# A nanobody against a Flavobacteriaceae glycoside hydrolase

The target is a glycoside hydrolase from Flavobacteriaceae.

Target sequence: MKRTLFCIFFSVLILSCSSSKKVVSSNKSITKADKIVANALRYKGVKYKFGGTTRRGMDCSGVIYVAFGQENFSLPRVSRDMAKKGTKISLKKAQKGDLLFFKTDKNSRRINHVGLIVSTKKGQIRFIHSTTSRGVIISSLSEKYWYKSYVKATKVL

Starting nanobody, numbered sequentially along its chain: QVQLQESGGGLVQAGGSLRLSCAASGRTFSISSTGWFRQAPGKEREFVAAVNLNDGKTYNADSVKGRFTISRDNAKNTVSLQMNSLKPEDTAVYYCAALVILDRPGGYSEYWGQGTQVTVSS

Predicted complex (target, then binder):
């Protein structure tokens, strides 16, 4: 009889300890960059659609435009116009929420593609973008194709 | 390598109609999609309508659904935007845009025309 009651009290004490850990961990502020990246990540797997801004399909600037717009931050809709906004930064200073711009046409000097940085952990820059072949995916700037296509990074937040 | 020329803009009264045309020249066989964007004074450029030239499917922004119809004429390398029931808020510079998908994953080029003014008077 006494041993069963002791087990019940032990379970209650464990729940109390869990509450204490919750209080300690809740101080981390959610930045605007965190919210924008979270918005973009919800579109992962959406198919490519020229001019698209919905789950029925998105182009590269469309996914970023919507992700920022959901946090009341208005970016230009077209990637080459987006590239004119914000402050140019070095890749060493790039952070989550910064933008990467590319030129994917070897016969053009014009920016035509944009990605949103979602992580810089372990020095690996990963970005979300919409691609014509795979839709909205996460790629790494360490991939040779994206590294060679890279033009500049900007901070807009 | 692709050049786009818009035509058909102008002044029209509310409730009226206009037909815009976008003539493509150069390497037009490589175009995968053609569409229209617009930019009203003091606003960002917004999507209006597009056609996928591979399967013929069209789609419109919600703001123009039921009023605007995009169509293509492959023989003339043109894409047209029929704009009916025009409203003052349709006043903008209208840009033709073309997408060329390159033979690499994730690769493409965008081409833009110079724009044509549409003004809808109340």
């Amino acid at each position: 009889m006494k041993r069963t009651l002791f087990c019940i009290f032990f379970s209650v004490l464990i729940l109390s300890c869990s509450s204490s850990k919750k209080v300690v961990s809740s101080n981390k502020s959610i930045t605007k960059a965190d919210k924008i990246v979270a918005n973009a990540l919800r579109y992962k797997g959406v198919k490519y659609k020229f001019g698209g801004t919905t789950r029925r399909g998105m182009d590269c600037s469309g996914v970023i435009y919507v992700a920022f717009g959901q946090e009341n931050f208005s970016l230009p809709r077209v990637s080459r116009d987006m590239a004119k906004k914000g402050t140019k930064i070095s890749l060493k200073k790039a952070q989550k929420g910064d933008l990467l711009f590319f030129k994917t046409d070897k016969n053009s000097r014009r920016i035509n593609h944009v990605g949103l940085i979602v992580s810089t952990k372990k020095g690996q820059i990963r970005f979300i973008h919409s691609t014509t072949s795979r839709g909205v995916i996460i790629s790494s700037l360490s991939e040779k194709y994206w590294y060679k296509s890279y033009v500049k990074a900007t901070k807009v937040l | 390598q692709v050049q786009l020329q818009e035509s058909g803009g102008g002044l029209v009264q509310a409730g009226g109609s206009l037909r815009l045309s976008c003539a493509a020249s150069g390497r037009t066989f490589s175009i995968s999609s053609t569409g229209w964007f617009r930019q009203a004074p003091g606003k960002e450029r917004e999507f209006v309508a597009a056609v996928n030239l591979n399967d013929g499917k069209t789609y419109n922004a919600d703001s123009v659904k039921g009023r605007f119809t995009i169509s293509r004429d492959n023989a003339k390398n043109t894409v047209s935007l029929q704009m009916n029931s025009l409203k003052p808020e349709d006043t903008a510079v209208y840009y033709c845009a073309a997408l060329v998908i390159l033979d690499r994953p994730g690769g493409y080029s965008e081409y833009w025309g110079q724009g044509t003014q549409v003004t809808v008077s109340s």

The structures and binding effects described here are all computed predictions, and none has been measured.

## CDR1 and the CDR3 loop

The first design, p.Ile31Leu/p.Thr34Ala, is predicted to benefit binding relative to the starting nanobody. Both positions lie in the binder's CDR1. Residue 31 makes no lasting contact as either isoleucine or leucine, and residue 34 only grazes target Phe50, before and after. The contacts do not explain the gain, and neither substitution can be credited alone. Both are carried forward into the baseline, the best design so far.

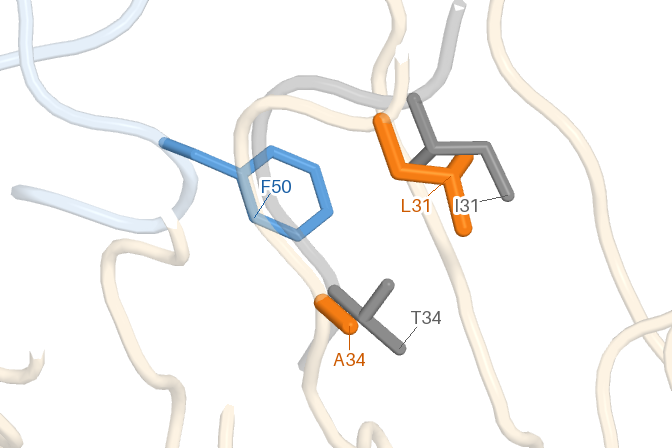
The binder substitutions p.Ile31Leu/p.Thr34Ala with target Phe50, showing old side chains in gray, new ones in orange and target residues in blue. Only one of the repeated predictions is pictured each time, with dashes for its possible hydrogen bonds; a bond that most other predictions lack is treated as absent in the text.

With p.Ser33Ala/p.Arg104Phe, the modelled binder performs much like the baseline, which is retained. Residue 33 in CDR1 rests against target Phe50 with or without its hydroxyl. In CDR3, Arg104 lies against target Tyr145 and the similarly charged Lys106, whereas phenylalanine touches only Tyr145. Binder Arg45 gains a salt bridge to target Asp81, and binder Ala97 loses contact with Phe50. Better electrostatics may be offset by lost packing.

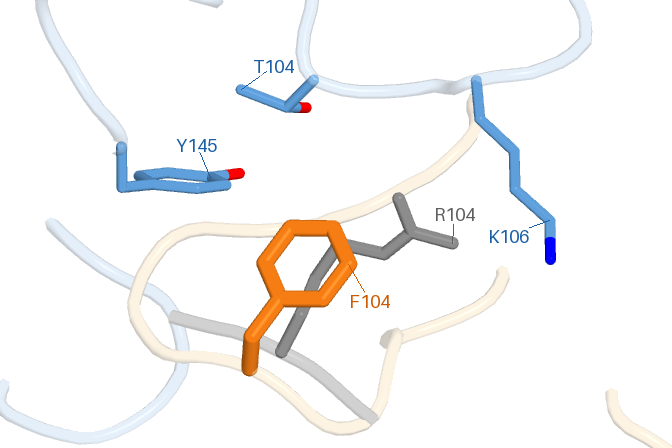
The substitution p.Arg104Phe with target Thr104, Lys106 and Tyr145.

## Around target Phe50 and Asn112

The predictions make p.Gly35Tyr/p.Tyr108Glu a loser by a wide margin, and it is discarded. In the baseline, Gly35 of CDR1 brushes target Phe50, while Tyr108 of CDR3 lies against target Asn112 and Thr132 and forms hydrogen bonds with Asn112. The variant cannot be placed reliably on the target, so any explanation is tentative. A large ring may not fit where glycine sits, or a carboxylate may be costly to bury at position 108.

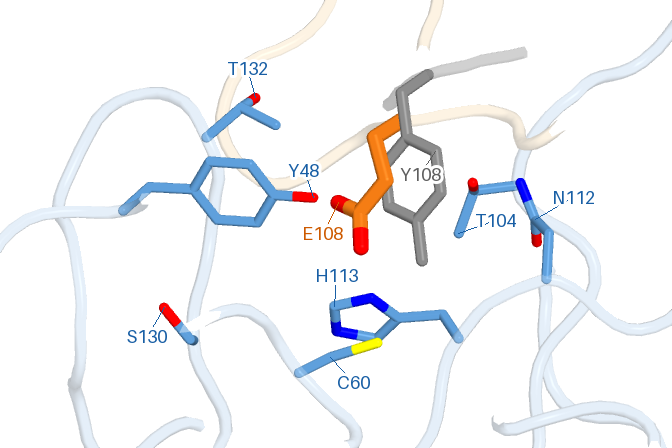
The substitution p.Tyr108Glu with target residues including Asn112, His113 and Thr132.

After p.Ala50Leu/p.Glu110Val, the predicted affinity is far lower, and the baseline stands. Ala50 in CDR2 originally makes glancing contact with target Phe50, and Glu110 in CDR3 rests against target Asn112. No dependable bound structure emerges for this design. Leucine might crowd its surroundings, or the branched valine might distort CDR3, but the two effects cannot be separated.

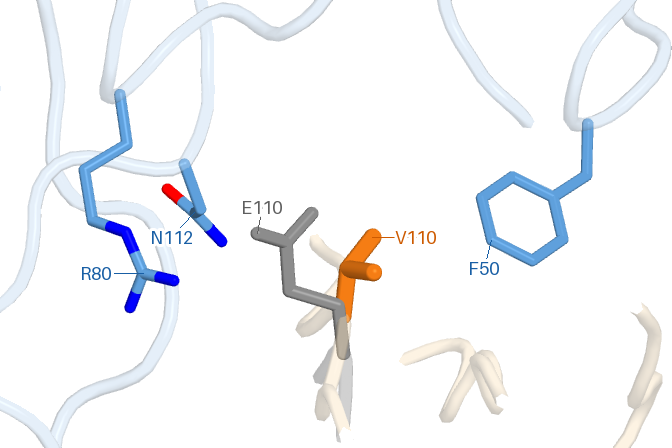
The substitution p.Glu110Val with target Phe50, Arg80 and Asn112.

Compared with the baseline, p.Gly106Asn/p.Tyr108Ser in CDR3 produces roughly equivalent computed binding and is not kept. Serine gives up the tyrosine's packing but makes backbone hydrogen bonds to target Thr104 and Asn112. Asn106 loses the glycine's bond to Thr104, lies against target Thr131 and Trp146, and bonds through its backbone to target Tyr145. Binder Tyr111 adds a hydrogen bond to target Asp105. The ring at 108 thus appears dispensable here, perhaps because the new contacts compensate.

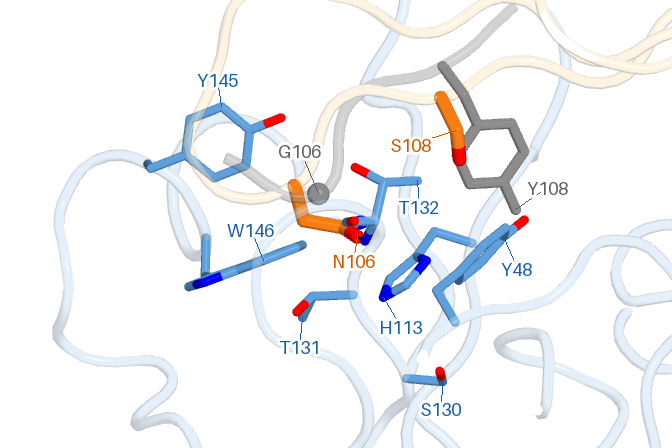
The substitutions p.Gly106Asn/p.Tyr108Ser with target residues including Thr131, Thr132, Tyr145 and Trp146.

## CDR2 and the surface around target Tyr145

For p.Asn54Arg, the predicted outcome is essentially no change in affinity, so the baseline stays. Neither side chain at this CDR2 position settles against the target, leaving the added positive charge without an evident partner.

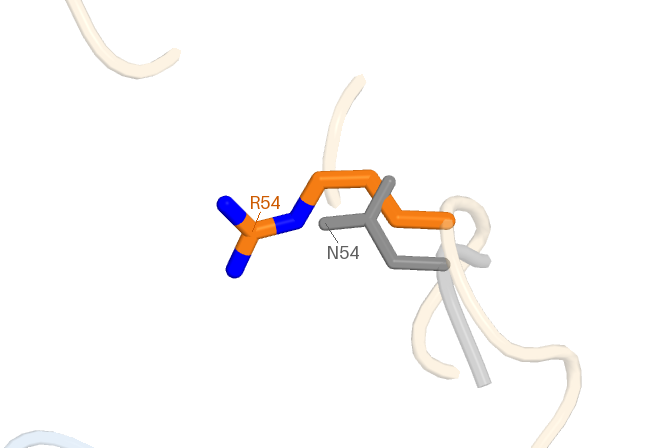
The substitution p.Asn54Arg, with no target residue near enough to draw.

Relative to the baseline, p.Pro105Phe is expected to be beneficial for binding. Pro105 in CDR3 makes a backbone hydrogen bond to target Tyr145, whereas phenylalanine packs against that residue. Its neighbours adjust: binder Asp103 gains packing and a hydrogen bond with Tyr145, and binder Arg104 leaves Tyr145 and bonds through its backbone to target Ser133. An aromatic ring is a natural partner for tyrosine, and removing proline's constraint may also let the loop settle better. This design becomes the baseline.

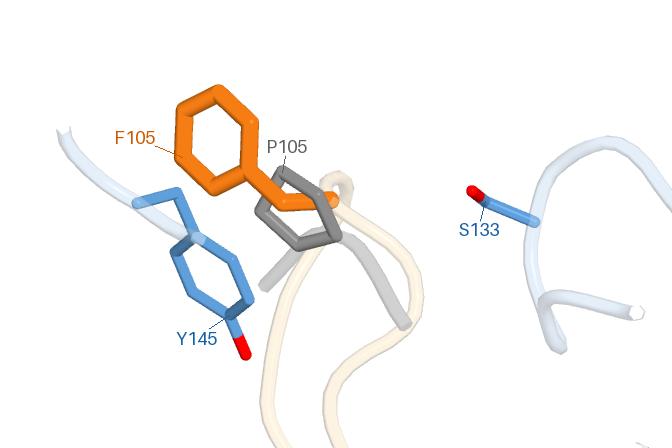
The substitution p.Pro105Phe with target Ser133 and Tyr145.

When p.Asn54Arg is assessed on the new baseline, the binder is predicted to perform about the same. Position 54 again has no stable target contact as either residue, and asparagine is retained.

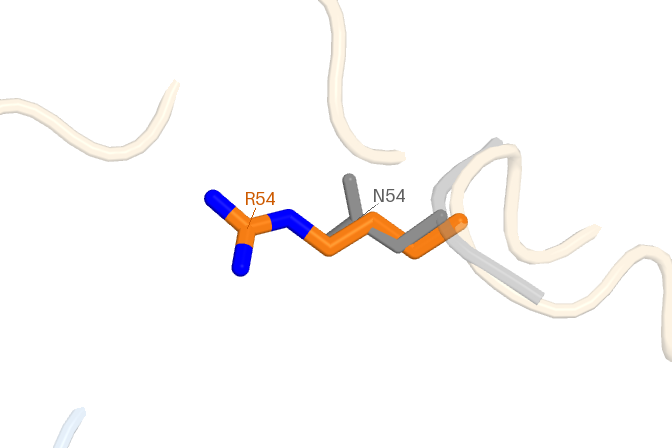
The substitution p.Asn54Arg, with no target residue within drawing distance.

The pair p.Ile101Asp/p.Asp103Tyr is a heavy loser in predicted binding and is dropped. Aspartate at 101 keeps the isoleucine's contact with target Thr132 and adds a hydrogen bond, but tyrosine at 103 loses the aspartate's hold on target Tyr145. Further along CDR3, Gly107 loses its backbone bond to Tyr145, and Tyr108 shifts from target Asn112 toward target Tyr48 and Cys60. Disruption of this network plausibly outweighs the new contacts, although either substitution could be responsible.

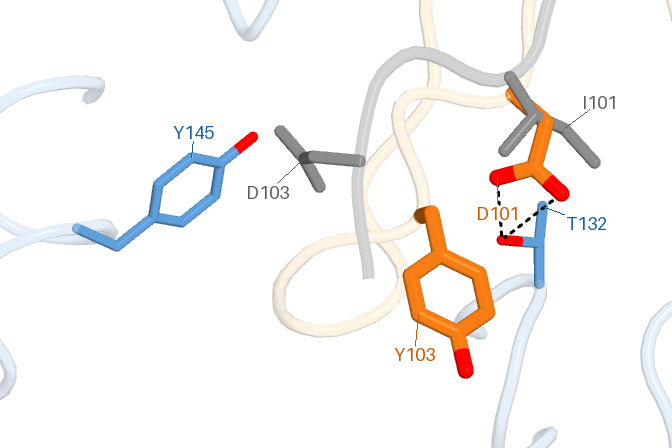
The substitutions p.Ile101Asp/p.Asp103Tyr with target Thr132 and Tyr145.

## The first half of CDR3 and the outlying loops

After p.Ala97Thr/p.Leu102Met in CDR3, the computed affinity is about the same, and neither substitution is adopted. Threonine preserves the alanine's packing against target Phe50. Leu102 rests against target Asp105, while methionine only skims target Asp105 and Asn107. In the binder's framework, Arg45 gains the salt bridge to target Asp81, but Phe37 and Trp112 lose contact with target Phe50 and Arg80, respectively. These changes may roughly cancel.

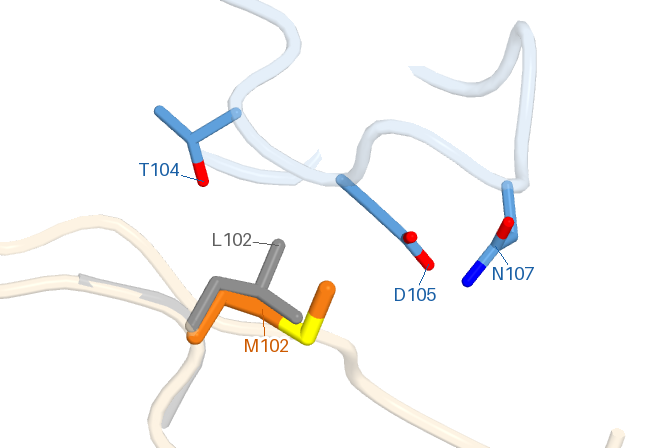
The substitution p.Leu102Met with target Thr104, Asp105 and Asn107.

In CDR1, p.Phe29Ser produces predicted binding comparable to the baseline and is not kept. Neither the aromatic ring nor the small polar side chain has a persistent target contact, which probably explains the tolerance.

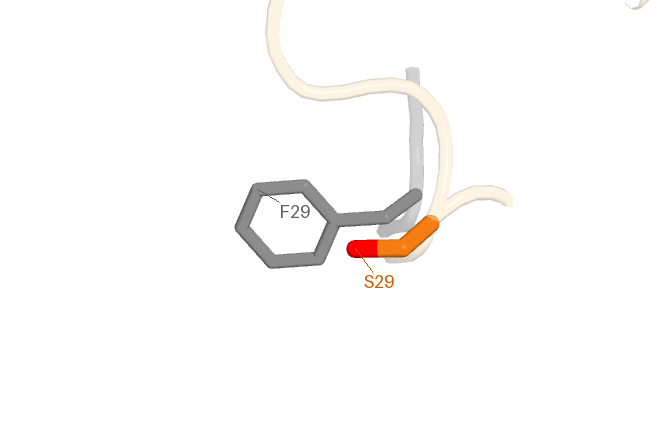
The substitution p.Phe29Ser, with no target residue close enough to show.

For p.Ile101Leu/p.Asp103Val, the predicted outcome is a large loss of affinity, and the baseline is unchanged. Leucine still lies against target Thr132, but valine cannot reproduce the aspartate's hydrogen bond and loses contact with target Tyr145. Binder Arg104 and Gly106 lose their backbone bonds to target Ser133, as binder Gly107 does to Tyr145, although Gly106 gains one to Thr132. Both designs that replace Asp103 fare badly, even with a conservative change at 101. This suggests that the aspartate organizes the loop, though no design isolates it.

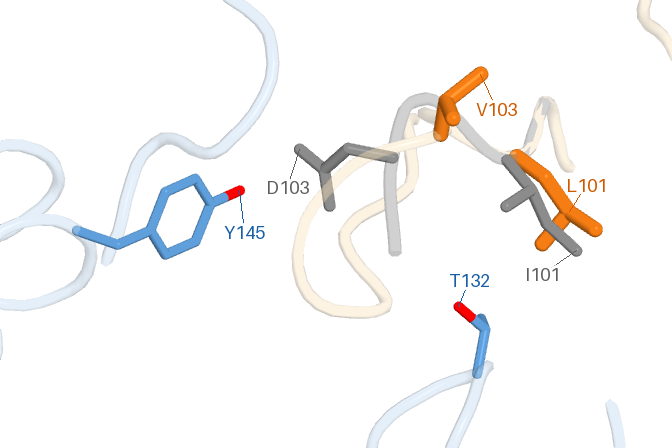
The substitutions p.Ile101Leu/p.Asp103Val with target Thr132 and Tyr145.

Combining p.Phe29Ser/p.Asn54Arg is expected to be neutral for binding, so the baseline remains. As in the single substitutions, neither the CDR1 nor the CDR2 position engages the target steadily, before or after.

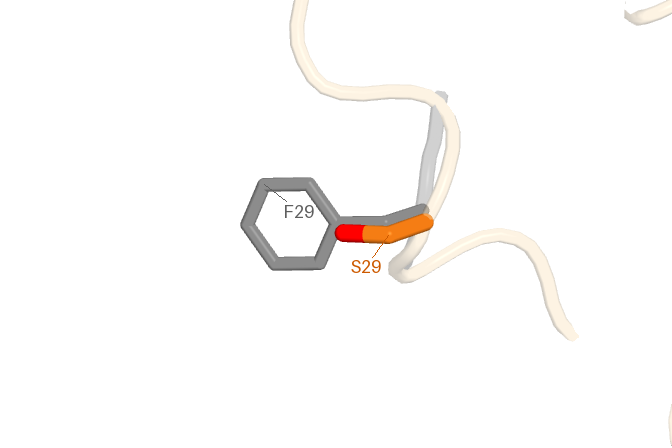
The p.Phe29Ser substitution of this pair, with no target residue near enough to draw.

Assessed alone, p.Leu102Met gives a modelled binder that performs like the baseline, and it is not adopted. The leucine's packing against target Asp105 disappears, and methionine finds no steady replacement. That contact between a hydrocarbon side chain and a charged residue seems to contribute little.

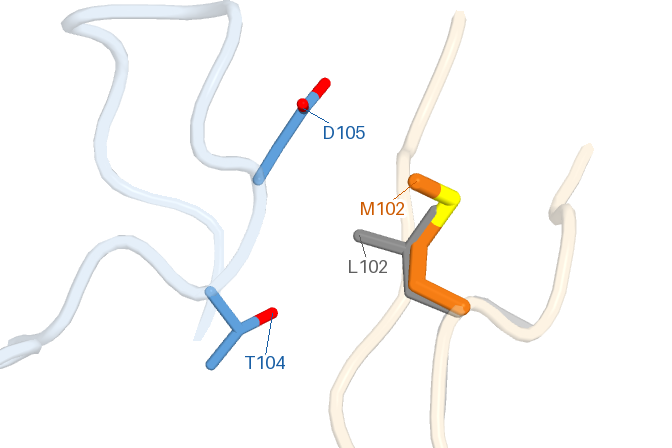
The substitution p.Leu102Met with target Thr104 and Asp105.

## The two flanks of CDR3

The predictions mark p.Gly107Ser/p.Glu110Arg as a loser, far behind the baseline, and it is set aside. Serine replaces the glycine's backbone bond to target Tyr145 with a side-chain hydrogen bond and packing. Arginine leaves the glutamate's place against target Asn112, reaching target Phe50 and forming a salt bridge with target Asp59. Binder Ala50 gains contact with Phe50, but binder Phe37 and Ala97 lose it, and binder Tyr108 no longer packs against Asn112. The long arginine may disturb the packing around Phe50, or the loop may need glycine's flexibility at 107.

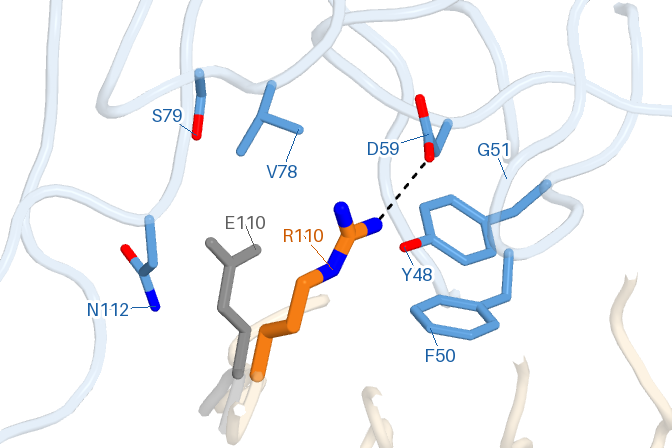
The substitution p.Glu110Arg with target residues including Phe50, Asp59 and Asn112.

After p.Leu102Ser, the predicted affinity is essentially the same, and leucine stays. Serine gives up the contact with target Asp105 and only brushes target Thr104. As with methionine, the result implies that position 102 asks little of its side chain.

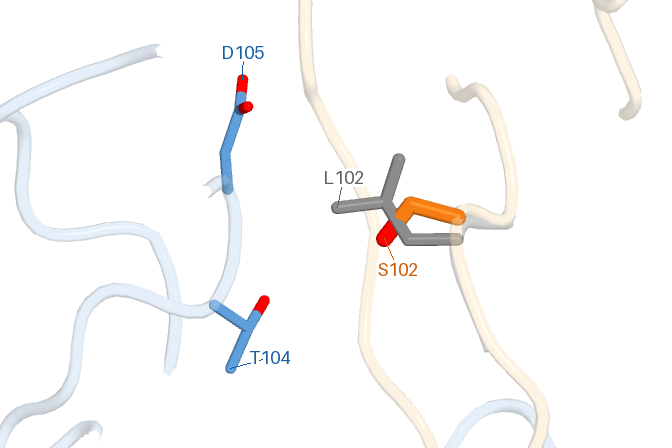
The substitution p.Leu102Ser with target Thr104 and Asp105.

## The whole interface

The best design is p.Ile31Leu/p.Thr34Ala/p.Pro105Phe. It is predicted to bind far better than the starting nanobody, and its interface is modelled with confidence.

Final sequence: QVQLQESGGGLVQAGGSLRLSCAASGRTFSLSSAGWFRQAPGKEREFVAAVNLNDGKTYNADSVKGRFTISRDNAKNTVSLQMNSLKPEDTAVYYCAALVILDRFGGYSEYWGQGTQVTVSS

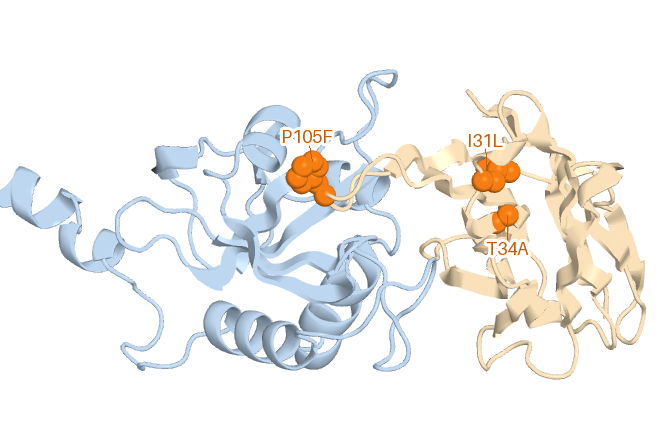
The final complex, with the target in pale blue, the binder in pale orange and the side chains of p.Ile31Leu/p.Thr34Ala/p.Pro105Phe as orange spheres.

The predictions favor a binder that surrounds target Phe50 with aromatic and aliphatic side chains (Phe37, Tyr59 and Leu99) and small ones (Ser33 and Ala97). Framework Phe37, Arg45 and Trp112 cover target Val78. Binder Leu31 and Ala34 are favored as a pair, for reasons the contacts leave open.

In CDR3, the predictions favor an aromatic residue at 105 and a hydrogen-bonding aspartate at 103, both facing target Tyr145. The backbone of binder residues 104, 106 and 107 should remain able to bond with the patch formed by target Thr132, Ser133 and Tyr145. Binder Ile101 rests against Thr132, and binder Tyr108 and Glu110 against target Asn112. Binder positions 29, 54 and 102 tolerate the substitutions tried but offer no predicted gain.

The changes to avoid are known only from pairs: bulk at binder position 35 with an acid at 108, bulk at 50 with valine at 110, serine at 107 with arginine at 110, and joint replacement of Ile101 and Asp103. In these models, a new salt bridge or hydrogen bond does not by itself improve a design, and the favored binder keeps both its packing around target Phe50 and its hydrogen-bond network around target Tyr145.